# Tuning a minibinder against bacterioferritin

The surface this binder covered lay mostly at the C-terminal end of bacterioferritin, a bacterial iron-storage protein. It was largely helical, with hydrophobic side chains set among charged and polar ones. The 74-residue minibinder met it with helices 3 and 4 and the loop between them.

Target sequence: MNGKKSVIDFLNSQLTLELTSMDQYLAHAKIYDDLGLSKLHEKLLHEHEEELAHSKQLIERIIFLGGEPDTISREKVNISTKPVEMLQNDLDGEYLVAENLRKGISLCEKENDYVSRNILVELLNDTETDHIFWLQQHLRLIDKIGIENYLQSQL

Starting binder: NELEEILELAKSGDGSLDDIVQQLNKLAESMSPEDKKEMQIIINLLIDMVEDGYADPEVIADMIANLEEYIARQ

The predicted pose of the binder on its target:
Amino acid sequence: MNGKKSVIDFLNSQLTLELTSMDQYLAHAKIYDDLGLSKLHEKLLHEHEEELAHSKQLIERIIFLGGEPDTISREKVNISTKPVEMLQNDLDGEYLVAENLRKGISLCEKENDYVSRNILVELLNDTETDHIFWLQQHLRLIDKIGIENYLQSQL
Amino acid sequence: NELEEILELAKSGDGSLDDIVQQLNKLAESMSPEDKKEMQIIINLLIDMVEDGYADPEVIADMIANLEEYIARQ
């Protein structure tokens, strides 16, 4: 299949962001494990696995369109060892992912690539309803019950 | 206010977890649908912490005091 270069280039830009998020979630998951925050560890390890799944979908689509997947490029990974900063850095990263996905959905619509558009819509739904929503909720919980009590709830 | 009463119940050590949860649910009845959902999450965290052995009466009271302070800031 010979896909549009603009779509292939975009899908690779999204793949870079998903692989960046994948690495960041794995690092934070292991930092939570080291801190003894087992519920946060398990949740972020699951988030890492979902980013890997997103990356697989993008790679498969790039290959189908006759493109070459870029599995090397990364944006800056933002690691912290402080739980509030880890949650906020993850949320900030998800906002960038969601914004890029919205641009890609518009591009795919313009180029009449509806299968790629559908893939990106599915990724956007996961990003907003699973990743962003959860991070926002947990940052609000910290505001409501205090950081020490929140961390206790995550052991 | 109702949260102060719940706080005093938690501090007394005589209130059961069930009593505290019941009072929090009653408080939530007047909240928006969004605020009810978040109150339920807090209630579930509290139950989990008690069942896992991480919440004694002092921890419970501190959670409720922080919640009262949050609501006052709204």

Nothing was tested at the bench, so all structures and binding effects here are model predictions. Each candidate was made from, and compared with, the best design so far, called the baseline. Mutations always refer to binder residues.

## 1. I42A

I42, on helix 3, rested against the target's L141, K144 and I145. Trimming it to alanine was predicted to be deleterious, and the model could not place the binder reliably. A methyl group probably covered too little of this hydrophobic patch.

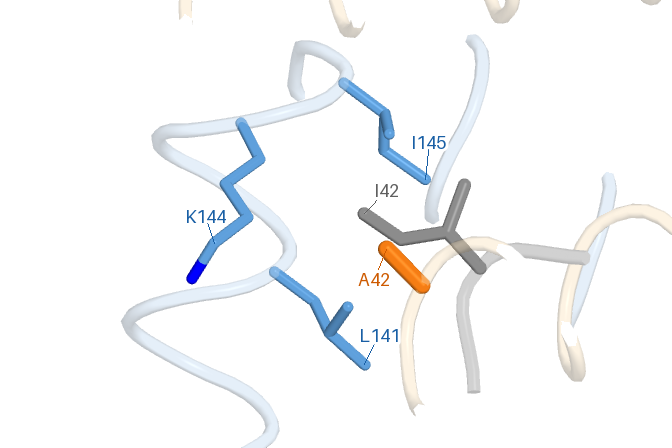
I42A beside target L141, K144 and I145, with the old side chain gray, the new one orange and target residues blue. In every panel, a dashed line is a polar contact in that particular model; the description keeps to bonds found in a majority of the models.

## 2. D52L

D52, also on helix 3, formed a salt bridge with the target's K39. Predicted affinity fell with leucine, and the binding mode became uncertain. Leucine cannot pair with a lysine's charge, which suggests the bridge was useful.

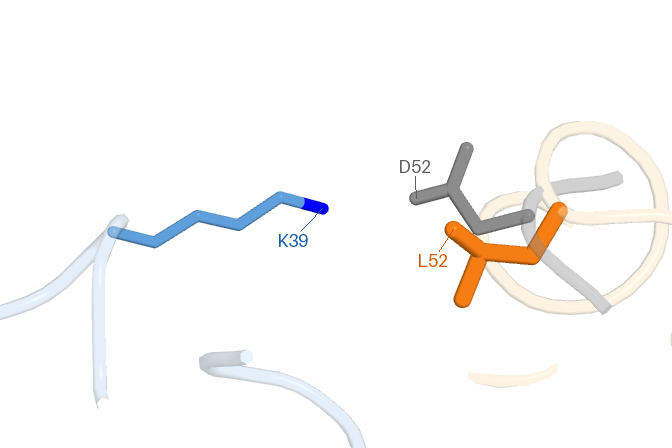
D52L near target K39, laid onto the earlier design's pose.

## 3. Y54E

Loop residue Y54 touched the target's Q152 and L155 and made a backbone hydrogen bond to Q152. Glutamate here was predicted to be beneficial and joined the baseline. E54 kept those contacts, while the binder's E38 lost its packing against target R140 but retained its salt bridges. The ring was evidently dispensable, though the contacts did not explain the gain.

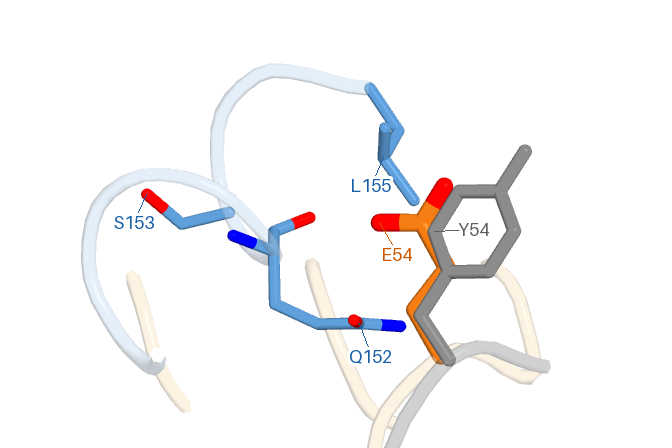
Y54E with target Q152, S153 and L155.

## 4. E54W and V59L

This candidate replaced E54, which contacted target Q152 and L155, and V59 on helix 4, which only grazed target N149. Predicted affinity fell sharply, and no dependable complex emerged. Tryptophan may have crowded the loop, or leucine may have fitted poorly, but the two effects could not be separated.

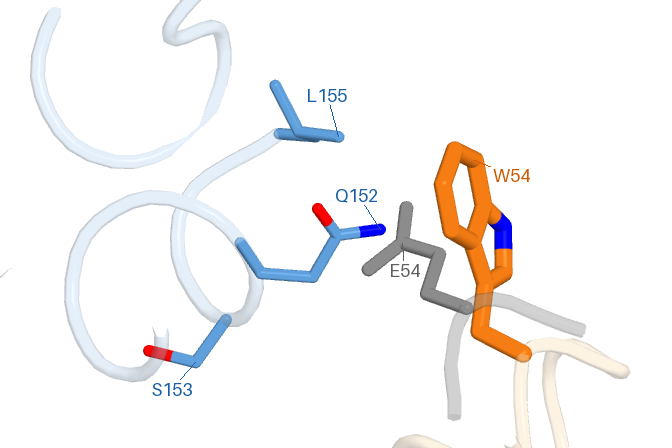
E54W near target Q152, S153 and L155, laid onto the earlier design's pose.

## 5. I41F and V59I

I41, on helix 3, lay against target Q137 and L141, while V59 had just its marginal contact with N149. Together the mutations were predicted to be strongly beneficial, and both were carried forward. F41 kept the same partners, I59 reached target Q152, and the binder's I42 lost contact with I145. The larger side chains plausibly filled the interface better, although neither was tried alone.

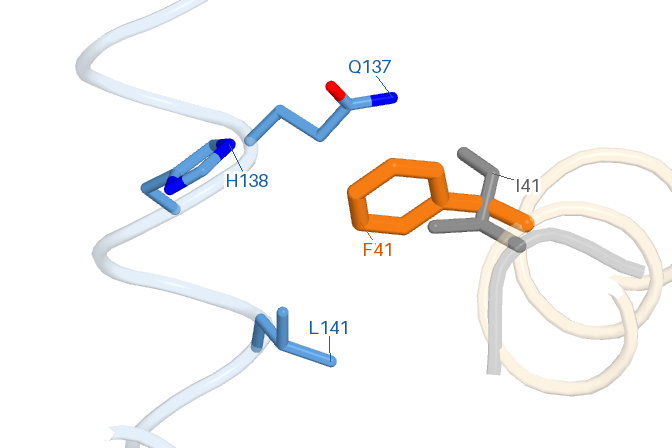
I41F with target Q137, H138 and L141.

## 6. L67W

L67, on helix 4, shared a backbone-to-backbone hydrogen bond with target K144. Tryptophan was predicted to be highly deleterious, leaving the binder's placement in doubt. Such a bond needs the chains close together, and a bulky indole may have prevented that or disturbed the binder's own packing.

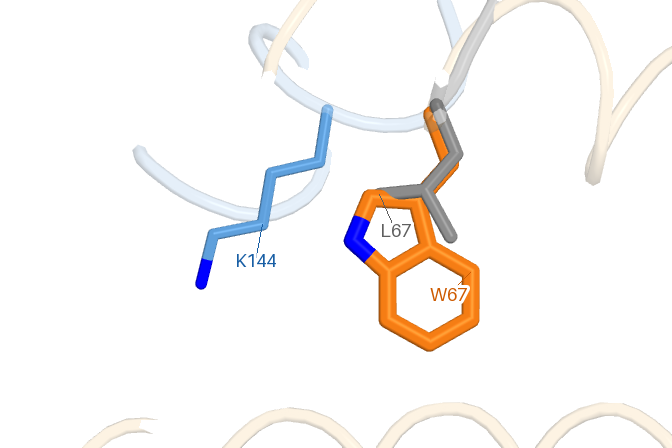
L67W beside target K144.

## 7. E38L and L45M

Both sites were on helix 3: E38 formed salt bridges with target R140 and K144, and L45 touched L141 and S153. The pair brought a steep fall in predicted affinity, with no trustworthy docked structure. Removing an acid from beside basic residues was a likely cost, but the longer, more flexible methionine could also have contributed.

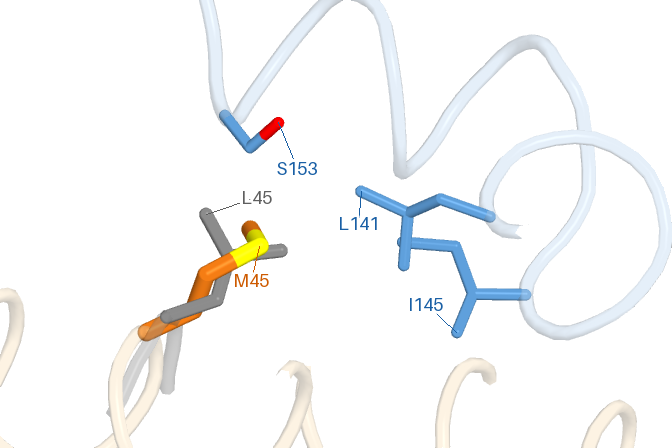
L45M near target L141, I145 and S153, laid onto the earlier design's pose.

## 8. I42K

In this baseline, I42 leaned on target K144. Lysine was predicted to be very deleterious, and the model settled on no clear arrangement. The mutation removed branched hydrophobic bulk and probably put a positive charge close to the target's K144 and R140.

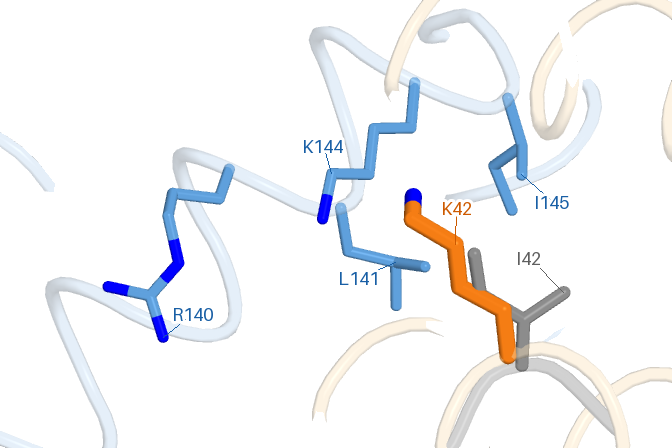
I42K near target R140, L141, K144 and I145, laid onto the earlier design's pose.

## 9. L45F

Here L45, in contact with target L141 and S153, became phenylalanine with no accompanying mutation. Predicted affinity dropped steeply, and the complex could not be modelled with confidence. The space probably could not accommodate a rigid ring.

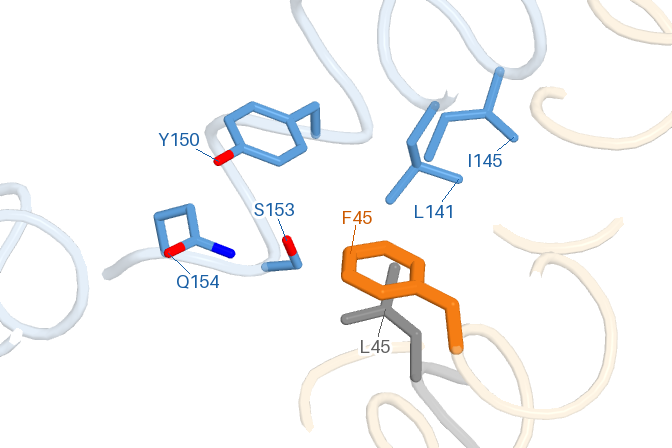
L45F among target L141, I145, Y150, S153 and Q154.

## 10. F41M

F41 sat against target Q137 and L141. Swapping it for methionine was predicted to be strongly deleterious. M41 touched Q137 and H138 but no longer L141, and the binder's I42 regained its contact with I145. This isolated mutation suggested that a broad, flat ring covered L141 better than a flexible chain did.

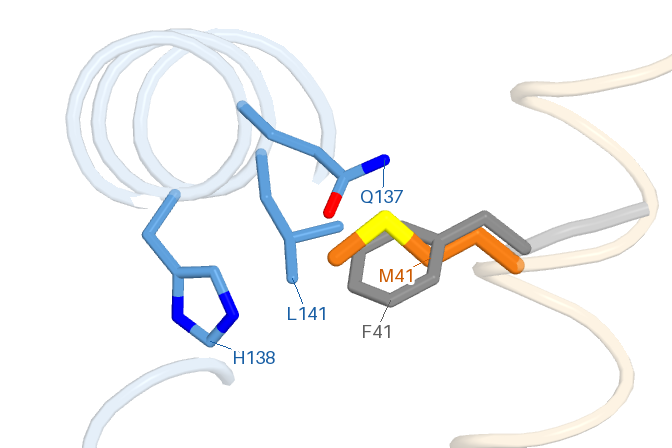
F41M with target Q137, H138 and L141.

## 11. Y70R

Y70, on helix 4, lay across target D143 and K144. With arginine, predicted affinity fell a long way and the binder's position was unresolved. Although arginine could in principle pair with D143, losing the ring and adding positive charge near K144 may have cost more.

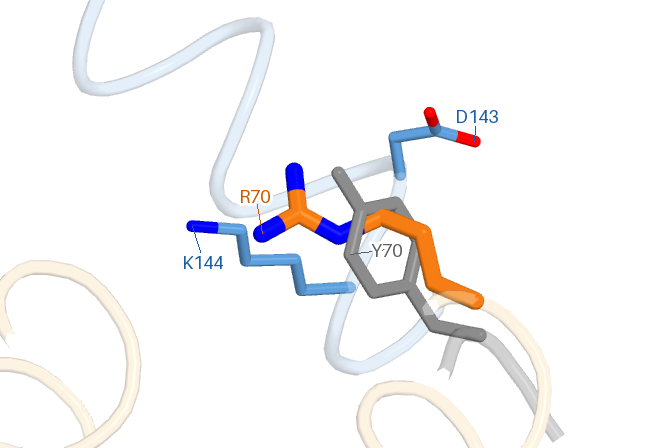
Y70R near target D143 and K144, laid onto the earlier design's pose.

## 12. L45V

This candidate shortened L45, the neighbor of target L141 and S153, to valine. Predicted affinity rose, and V45 entered the baseline. It kept the contact with L141 and gave up S153. Together with the phenylalanine result and the less clear-cut methionine pair, this pointed to a tight site suited to a compact hydrophobic residue.

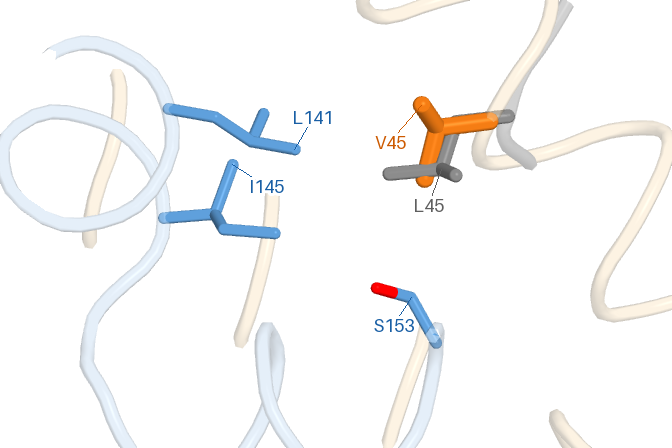
L45V with target L141, I145 and S153.

## 13. M49Q

M49, on helix 3, nestled against target Q152 and S153. Glutamine was predicted to be highly deleterious and gave no reliable binding geometry. The two side chains are similar in length, so the likelier problem was a polar amide shedding water without finding good hydrogen-bond partners.

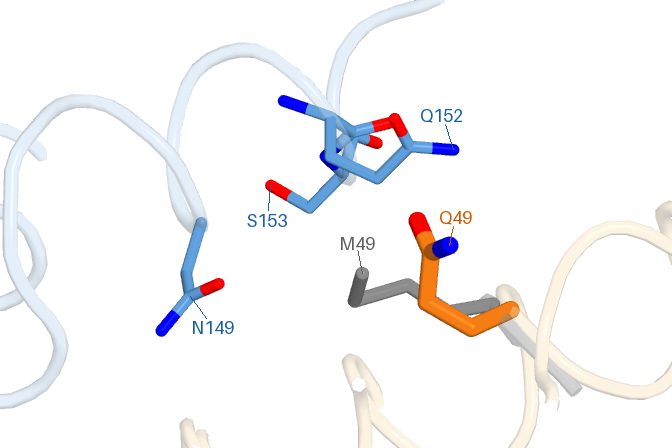
M49Q beside target N149, Q152 and S153.

## 14. K36R and I42A

On helix 3, K36 had no persistent target contact, while I42 touched K144. The combination sent predicted affinity sharply down. R36 made no lasting contact either, and A42 only brushed target L141 and K144. The binder's L67 gained contact with I145, but E54 lost its hydrogen bonding to Q152 and its contact with L155. Alanine was the likelier cause, given candidate 1, though an effect of arginine could not be excluded.

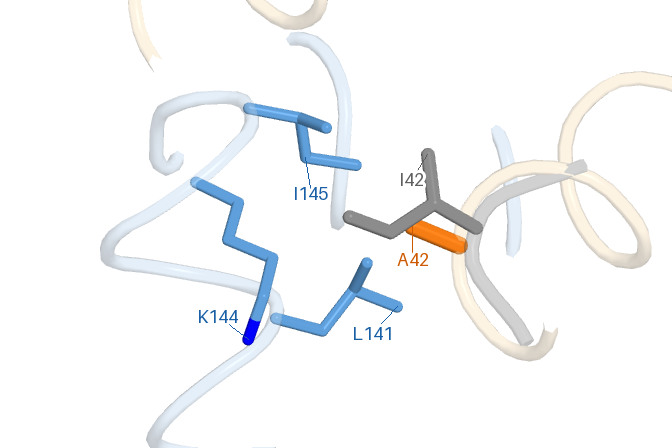
I42A with target L141, K144 and I145.

## 15. I42A and M49Q

These mutations replaced I42, against target K144, and M49, against Q152 and S153. The pair was predicted to be deleterious. A42 hardly reached L141 and K144, and Q49 kept only S153. The binder's L67 picked up I145, but the D52 salt bridge to K39 and the E54 hydrogen bonding to Q152 disappeared, suggesting a shifted fit. The contacts did not explain why the loss was milder than with M49Q alone.

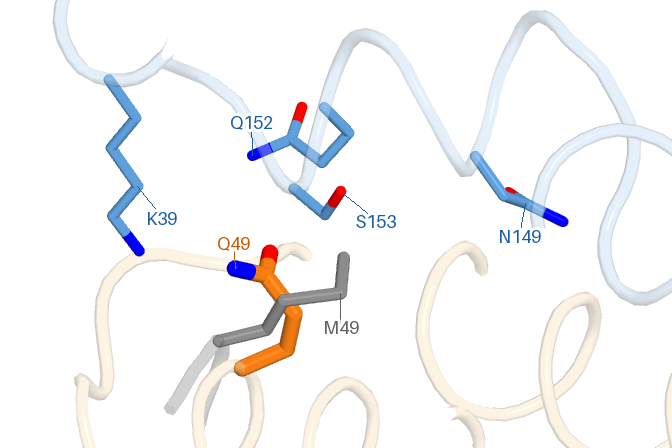
M49Q with target K39, N149, Q152 and S153.

## 16. D62S

D62, on helix 4, hydrogen-bonded to target N149. Serine was predicted to be roughly neutral, so the baseline kept aspartate. S62 preserved the bond, although the binder's V45 lost contact with L141. Hydrogen bonding seemed to matter more here than charge.

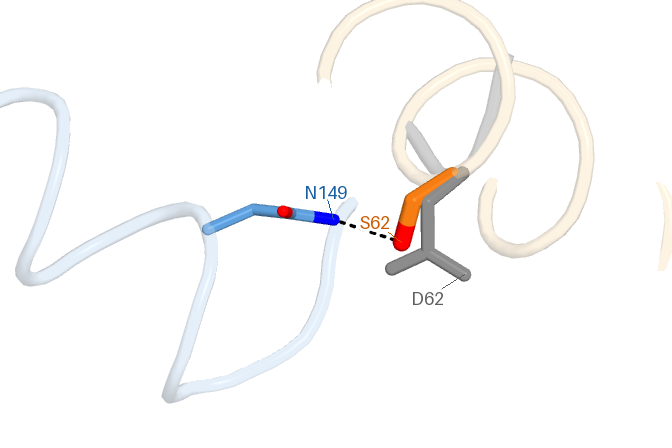
D62S beside target N149.

## 17. F41Y and Y70H

Two rings were exchanged: F41, against target Q137 and L141, and Y70, against D143 and K144. Predicted affinity fell. Y41 kept Q137 and hydrogen-bonded to H138, while H70 kept K144 and hydrogen-bonded to D143. However, neither Y41 nor V45 now touched L141. The new polar contacts may not have repaid the lost hydrophobic packing, but neither mutation could be blamed individually.

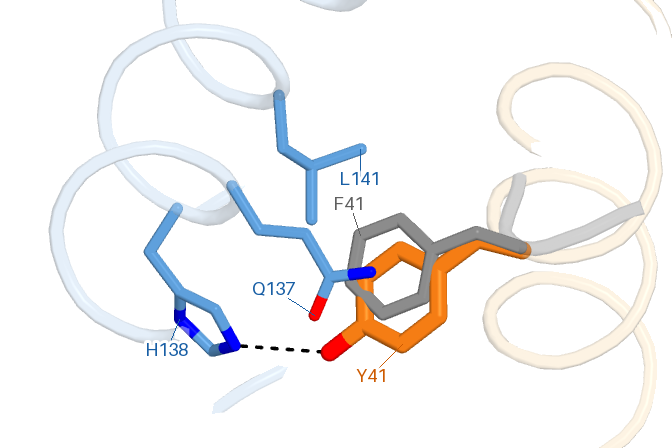
F41Y with target Q137, H138 and L141.

## 18. V21A

V21, on helix 2, had no lasting contact with the target. Alanine was predicted to be deleterious. A21 made no steady contact either, so the interface offered no explanation, though looser packing within the binder was one possibility.

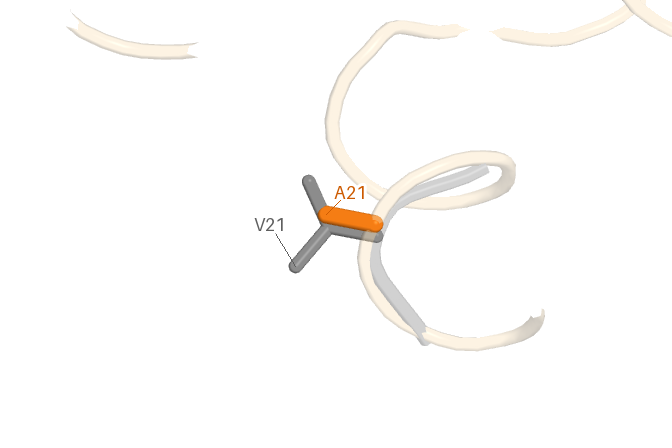
V21A, with no target residue close enough to be drawn.

## The final design

The best design overall was candidate 12, carrying I41F, L45V, Y54E and V59I. Its predicted affinity was far above that of the starting binder, and its interface was modelled with confidence.

Final sequence: NELEEILELAKSGDGSLDDIVQQLNKLAESMSPEDKKEMQFIINVLIDMVEDGEADPEIIADMIANLEEYIARQ

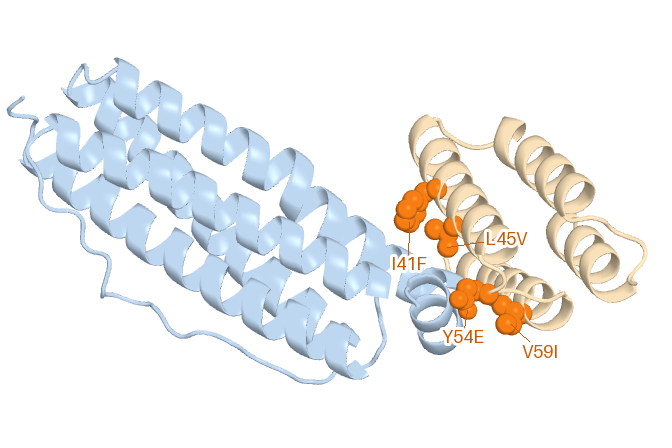
The final complex, with the target pale blue, the binder pale orange and side chains that differ from the start as orange spheres.

## What this target wants from a binder

The predictions favored a hydrophobic face on helix 3 with carefully matched sizes: phenylalanine at 41 and compact valine at 45 against target L141, isoleucine at 42 against K144, and methionine at 49 against Q152 and S153.

Around that face, they favored acidic residues: D52 opposite target K39, E54 near Q152 and, on less direct evidence, E38 opposite R140 and K144. On helix 4, they supported leucine at 67, tyrosine at 70 and either aspartate or serine at 62 to bond with N149. I59 looked favorable only as part of a pair. The binder's M63, N66 and R73 also contacted the target but were never varied.

The models argued against large rings at 45 or 67, positive charge at 42 or 70 near target K144, glutamine at 49, and alanine at 42 or even at 21, away from the interface. Above all, they favored keeping the target's L141 covered by hydrophobic side chains that fit the available space.